The target is the glycerol uptake operon antiterminator regulatory protein from Lacticaseibacillus.

Target sequence: MIHMPKSIVIPSSLNGKYLREACEAKSEIVLLSGVNIGNLGSFVEYIHAHHKKAYIHIDITGGFRPDEVGIQLLKNMFHLDGVISTNMHALTRARAIKLETIYRLFLFDSRSLERAAGAMSDGQFSAIEILPSGYALSEYDKIRKYAGDTKLIAGGFIRSEKNISDIFAAGFWGVTTSDRQLWQYGVNRS

Starting minibinder sequence: QQLLSEEEQLTLKEAVEYLVRKAKEESEDGDEEAEAKAEELRRLGAAFMKTGDEEAFQKAVAKVLQ

Every structure and binding effect described here is predicted by computation, not measured.

## E8K and L19G

In the binder's first helix, Glu8 rests against the target's Phe157 and forms a salt bridge with its Arg159, while Leu19 leans on the target's Phe108. What happens when the swaps E8K and L19G come together?

The calculation strongly disfavors this variant, and the starting design remains the incumbent, the best so far. No reliable binding pose emerges. Lysine would bring a positive charge toward Arg159, and glycine both removes a hydrophobic side chain and loosens a helix, so either could be responsible.

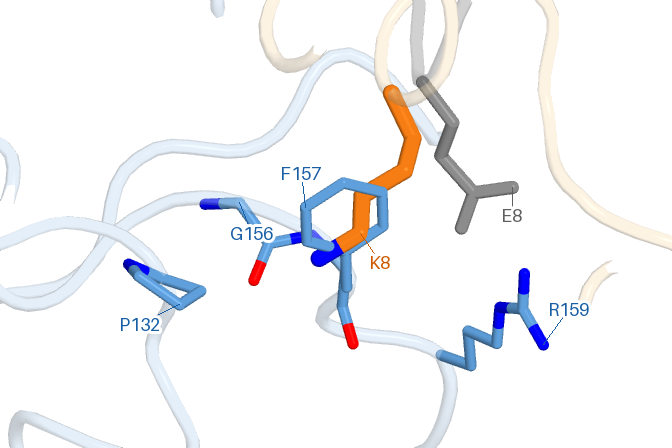
E8K, with the variant overlaid on the earlier pose, showing the old side chain in gray, the new one in orange and the target's Pro132, Gly156, Phe157 and Arg159 in blue. In every panel, a dashed line is a polar contact in that particular model; the description keeps to bonds found in a majority of the models.

## E8N and E14L

Further along that helix, Glu14 hydrogen-bonds to the target's His57, pairs with Arg104 and touches Phe106, although it also lies near the like-charged Asp59. Can E8N and E14L replace both glutamates with neutral residues?

The pair is heavily disfavored. Asn8 keeps touching Phe157 and hydrogen-bonds to its backbone, and the new leucine meets the target's Ile60. Both salt bridges are gone, however, and these contacts apparently cannot compensate.

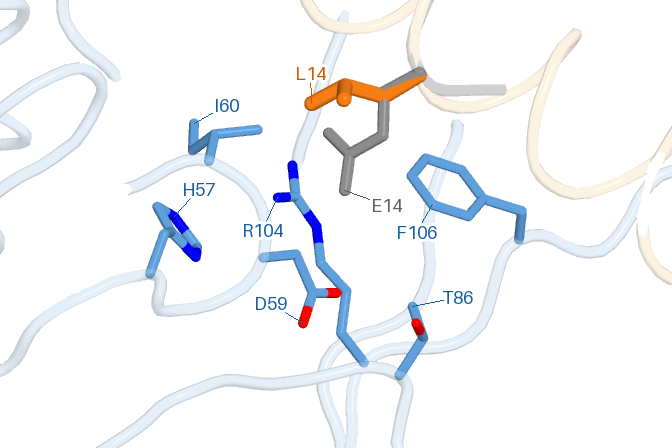
E14L beside the target's His57, Asp59, Ile60, Arg104 and Phe106.

## E39A

Glu39, in the binder's second helix, has no lasting contact with the target. Does E39A matter?

The calculation is essentially indifferent, and the incumbent stays. Ala39 is no more engaged, as expected away from the interface. The binder's Leu10 picks up a contact with the target's Leu14, without evident benefit.

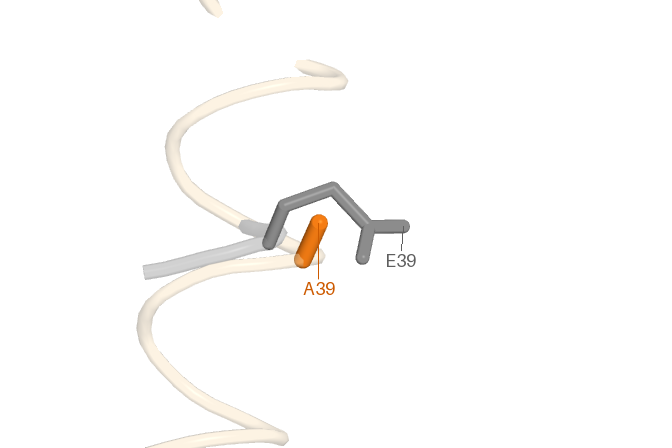
E39A, with no target residue near enough to draw.

## E8A and F57L

Phe57, in the binder's third helix, lies against the target's Phe108. How do smaller side chains fare when F57L accompanies E8A, at the position that pairs with Arg159?

This variant is disfavored by a wide margin. Ala8 still touches Phe157 but cannot form a salt bridge, and Leu57 makes no consistent target contact. Both losses are plausible causes.

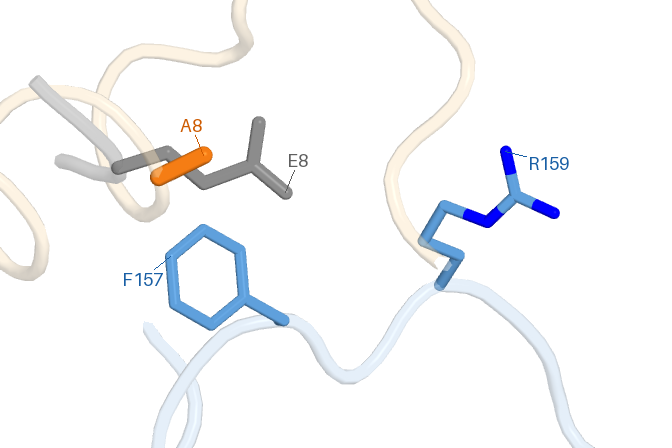
E8A next to the target's Phe157 and Arg159.

## E8Y and Q66W

The binder's terminal Gln66 only grazes the target's Arg111, while Glu8 sits by Phe157 and Arg159. Aromatic rings can stack on both phenylalanine and arginine, so what do E8Y and Q66W achieve?

The calculation comes down firmly against them and finds no dependable pose. Removal of Glu8 is again a suspect, though the tryptophan may contribute.

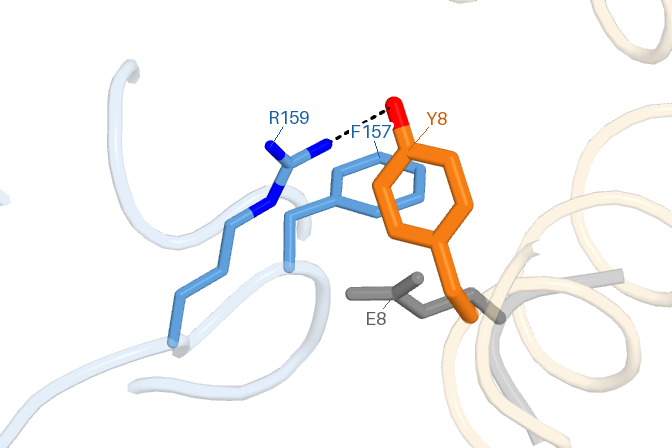
E8Y near the target's Phe157 and Arg159.

## E8L

Glu8 offers both a nonpolar stalk to Phe157 and a charge to Arg159. With E8L alone, is a nonpolar side chain enough?

The single swap is strongly disfavored, and the binder's placement becomes uncertain. Here no second swap shares the blame. Lysine, asparagine, alanine, tyrosine and leucine all lack the negative charge, suggesting that the bridge to Arg159 helps anchor the binder.

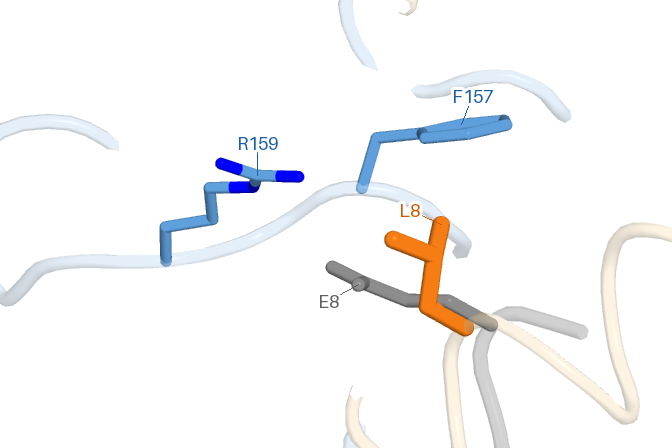
E8L alongside the target's Phe157 and Arg159.

## E6D

Near the start of the first helix, Glu6 touches the target's Leu14 and pairs with its Lys17. What comes of E6D, which keeps the charge on a shorter arm?

The variant comes out about level and is not carried forward. Asp6 retains the salt bridge but loses the Leu14 contact, while the binder's Glu8 settles against Arg159. The extra length seems dispensable here.

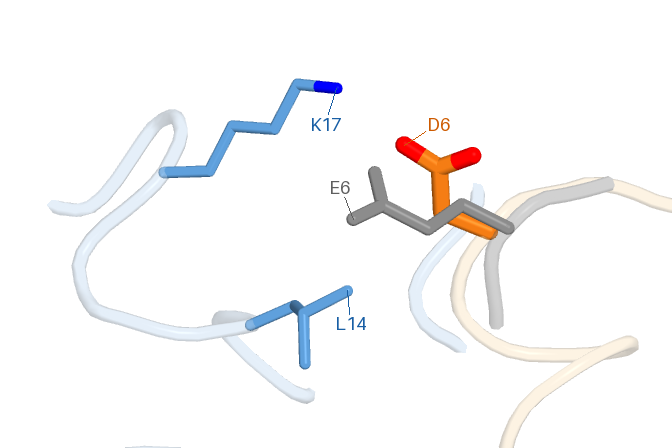
E6D with the target's Leu14 and Lys17.

## F48M

From the binder's second helix, Phe48 meets the target's Phe157. What if F48M trades that ring for a flexible chain?

The swap is favored by the calculation, and this variant becomes the incumbent. Met48 still lies on Phe157, and the binder's Leu10 gains contact with the target's Leu14. That contact also appears with E39A, to no advantage, so it is a weak explanation. Methionine may simply mold itself better around Phe157.

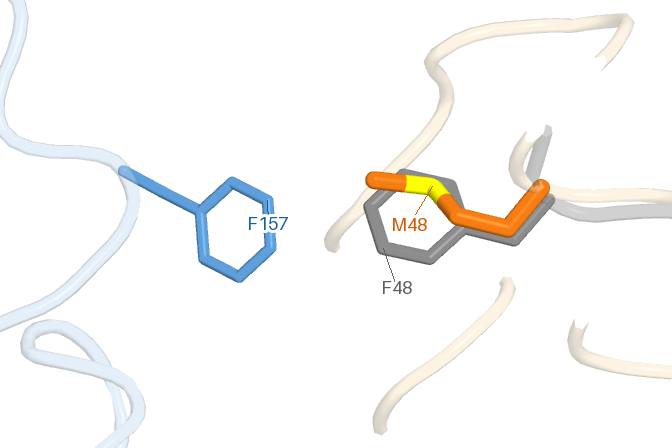
F48M against the target's Phe157.

## E14M

Glu14 engages the target's His57, Arg104 and Phe106, but has Asp59 as an acidic neighbor. How does E14M, which removes the charge and keeps a long side chain, compare with the new incumbent?

It is sharply disfavored. Met14 rests on Ile60 and Phe106, but the bonds to His57 and Arg104 disappear, as does a hydrogen bond from the binder's Glu7 to the target's Ser178. Glutamate's polar partnerships appear to outweigh any repulsion from Asp59.

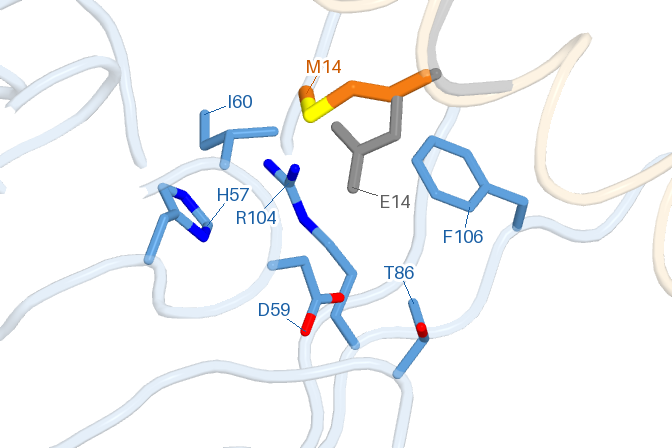
E14M among the target's His57, Asp59, Ile60, Arg104 and Phe106.

## Q2R

Gln2, in the binder's opening loop, makes no regular target contact in the incumbent. Does the longer, positive side chain of Q2R change anything?

The calculation has no real preference, so glutamine stays. Arg2 reaches the target's Arg159, adding contact but bringing like charges together, and Glu7 loses its bond to Ser178. Gains and costs may cancel.

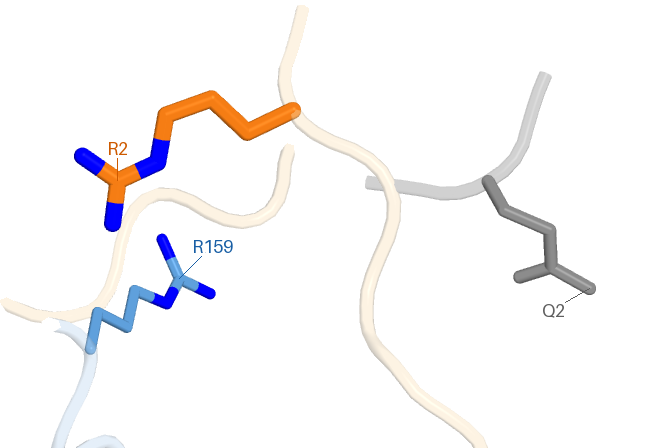
Q2R by the target's Arg159, with the old binder overlaid on the new pose.

## E26W

At the far end of the first helix, Glu26 lies against the target's Arg115 and forms a salt bridge with it. Can E26W put a ring in place of that charge?

The result is roughly a tie, leaving the incumbent in place. Trp26 spreads across the target's Ser112 and Arg115, perhaps recovering through packing what it gives up in charge pairing. Not every salt bridge, then, carries equal weight.

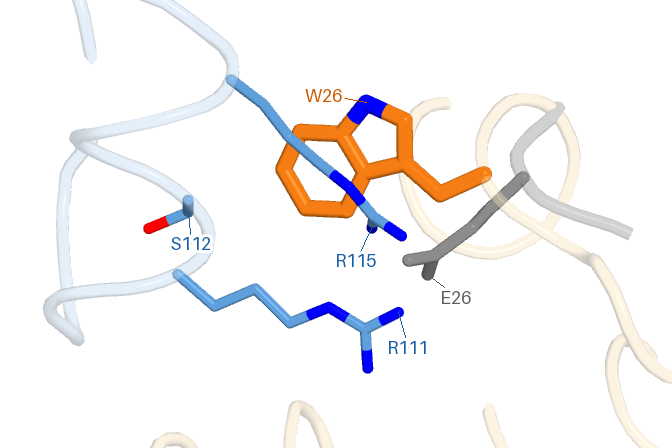
E26W near the target's Arg111, Ser112 and Arg115.

## E14V and E54I

Glu54, in the third helix, touches the target's Phe157, and Glu14 binds His57 and Arg104 beside Phe106. Do the branched hydrophobic residues of E14V and E54I suit these sites?

The calculation disfavors the combination. Ile54 adds the target's Pro132 to its Phe157 contact, but Val14 keeps only Phe106. The binder's Glu7 also lets go of Ser178, and its Leu10 of the target's Leu14. Losing Glu14 is the likely cost, and the merit of Ile54 alone remains unknown.

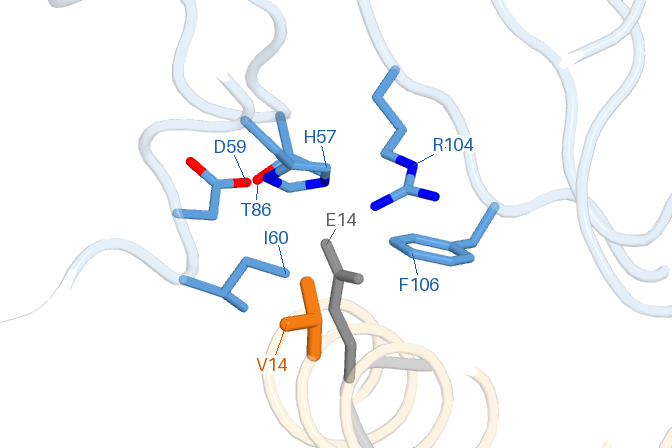
E14V facing the target's His57, Arg104 and Phe106.

## E7G and L10V

Early in the first helix, Glu7 touches and hydrogen-bonds to the target's Ser178, and Leu10 sits on the target's Leu14. What follows when E7G and L10V shrink both?

The calculation favors this variant, which takes over as incumbent, carrying Met48 with it. Val10 maintains the Leu14 contact, while Gly7 merely brushes Leu14 and Ser178. The contacts do not explain the gain. Less bulk might let the helix seat more comfortably, but neither swap can be credited separately.

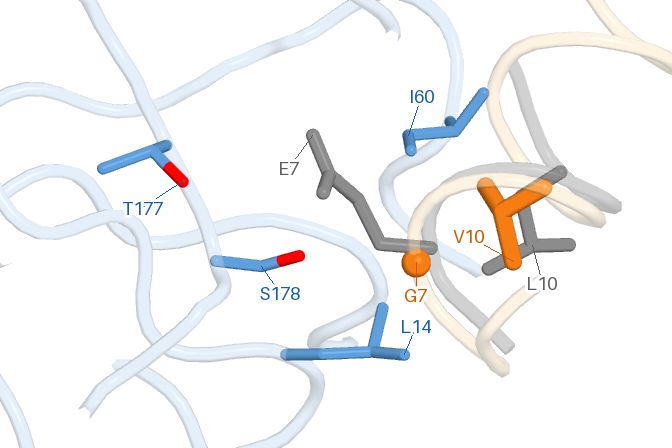
E7G and L10V beside the target's Leu14, Ile60, Thr177 and Ser178.

## Y18T

Midway along the first helix, Tyr18 covers the target's Thr86 and Phe106. Will the smaller polar residue of Y18T serve?

Threonine is disfavored, so tyrosine stays. Thr18 touches the same partners, but probably buries less of their surface, and its branched side chain is less suited to a helix.

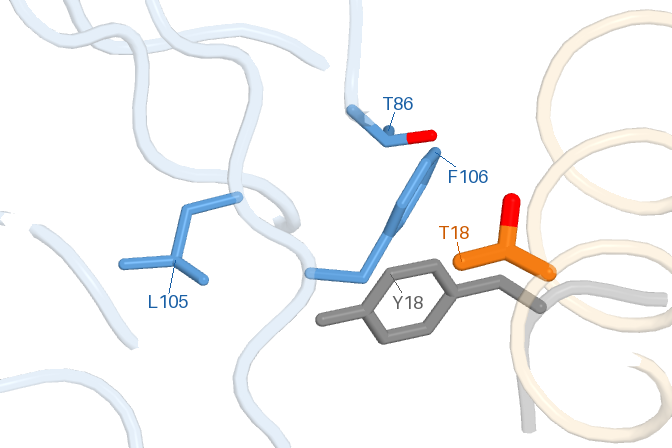
Y18T with the target's Thr86, Leu105 and Phe106.

## E14M and K22R

Lys22, in the first helix, has no persistent target partner, whereas Glu14 holds His57 and Arg104. How does E14M fare on the present incumbent when paired with K22R?

The variant is disfavored, and neither swap is kept. Met14 again exchanges polar bonds for contact with Ile60, retaining Phe106. Arg22 pairs with the target's Asp109 but also presses against the like-charged Arg111. The binder's Glu25 and Glu26 gain bridges to Arg115 and Arg111 respectively, while Tyr18 leaves Thr86, and Phe57 and Gln58 leave Phe108. The new bridges seem unable to offset the losses.

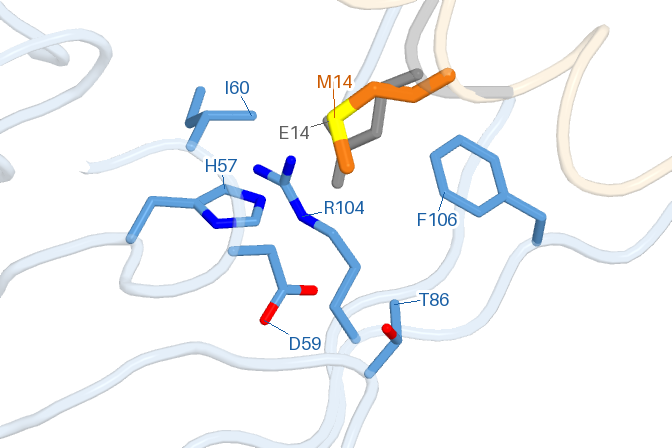
E14M amid the target's His57, Asp59, Ile60, Arg104 and Phe106.

## The resulting design

The best design carries E7G, L10V and F48M. The calculation favors it greatly over the start and models its interface with confidence.

Its sequence: QQLLSEGEQVTLKEAVEYLVRKAKEESEDGDEEAEAKAEELRRLGAAMMKTGDEEAFQKAVAKVLQ

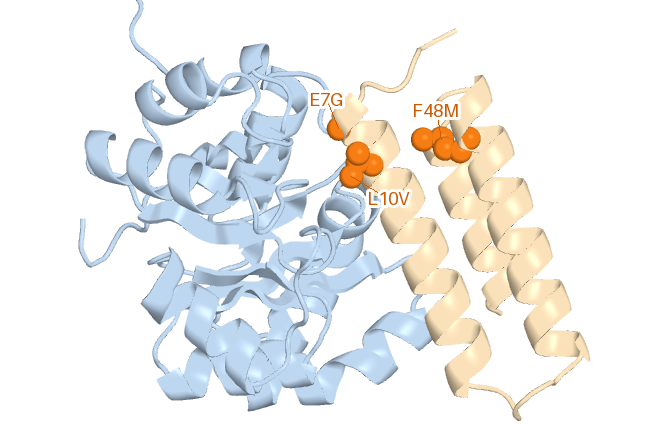
The final complex, with the target in pale blue, the binder in pale orange and the side chains that differ from the start as orange spheres.

What does this target want from a binder? Above all, the predictions favor glutamate at binder position 8, facing Arg159, and at position 14, facing His57 and Arg104. Every variant replacing either is disfavored, even where new contacts form.

Around these anchors, the modelled binder covers the target's phenylalanines. Thr11, Met48 and Glu54 meet Phe157, with methionine preferred to phenylalanine at 48. Ala15 and Tyr18 meet Phe106, with tyrosine preferred to threonine at 18. Leu19, Phe57, Gln58 and Val61 meet Phe108, and the predictions give no support to shrinking Leu19 or Phe57, although neither is tested alone.

Near the target's Leu14 and Ser178, the small pair Gly7 and Val10 is favored. Position 6 accepts either acidic residue opposite Lys17, and positions 2, 26 and 39 tolerate the swaps tried. The predictions chiefly warn against giving up either anchoring glutamate for hydrophobic packing.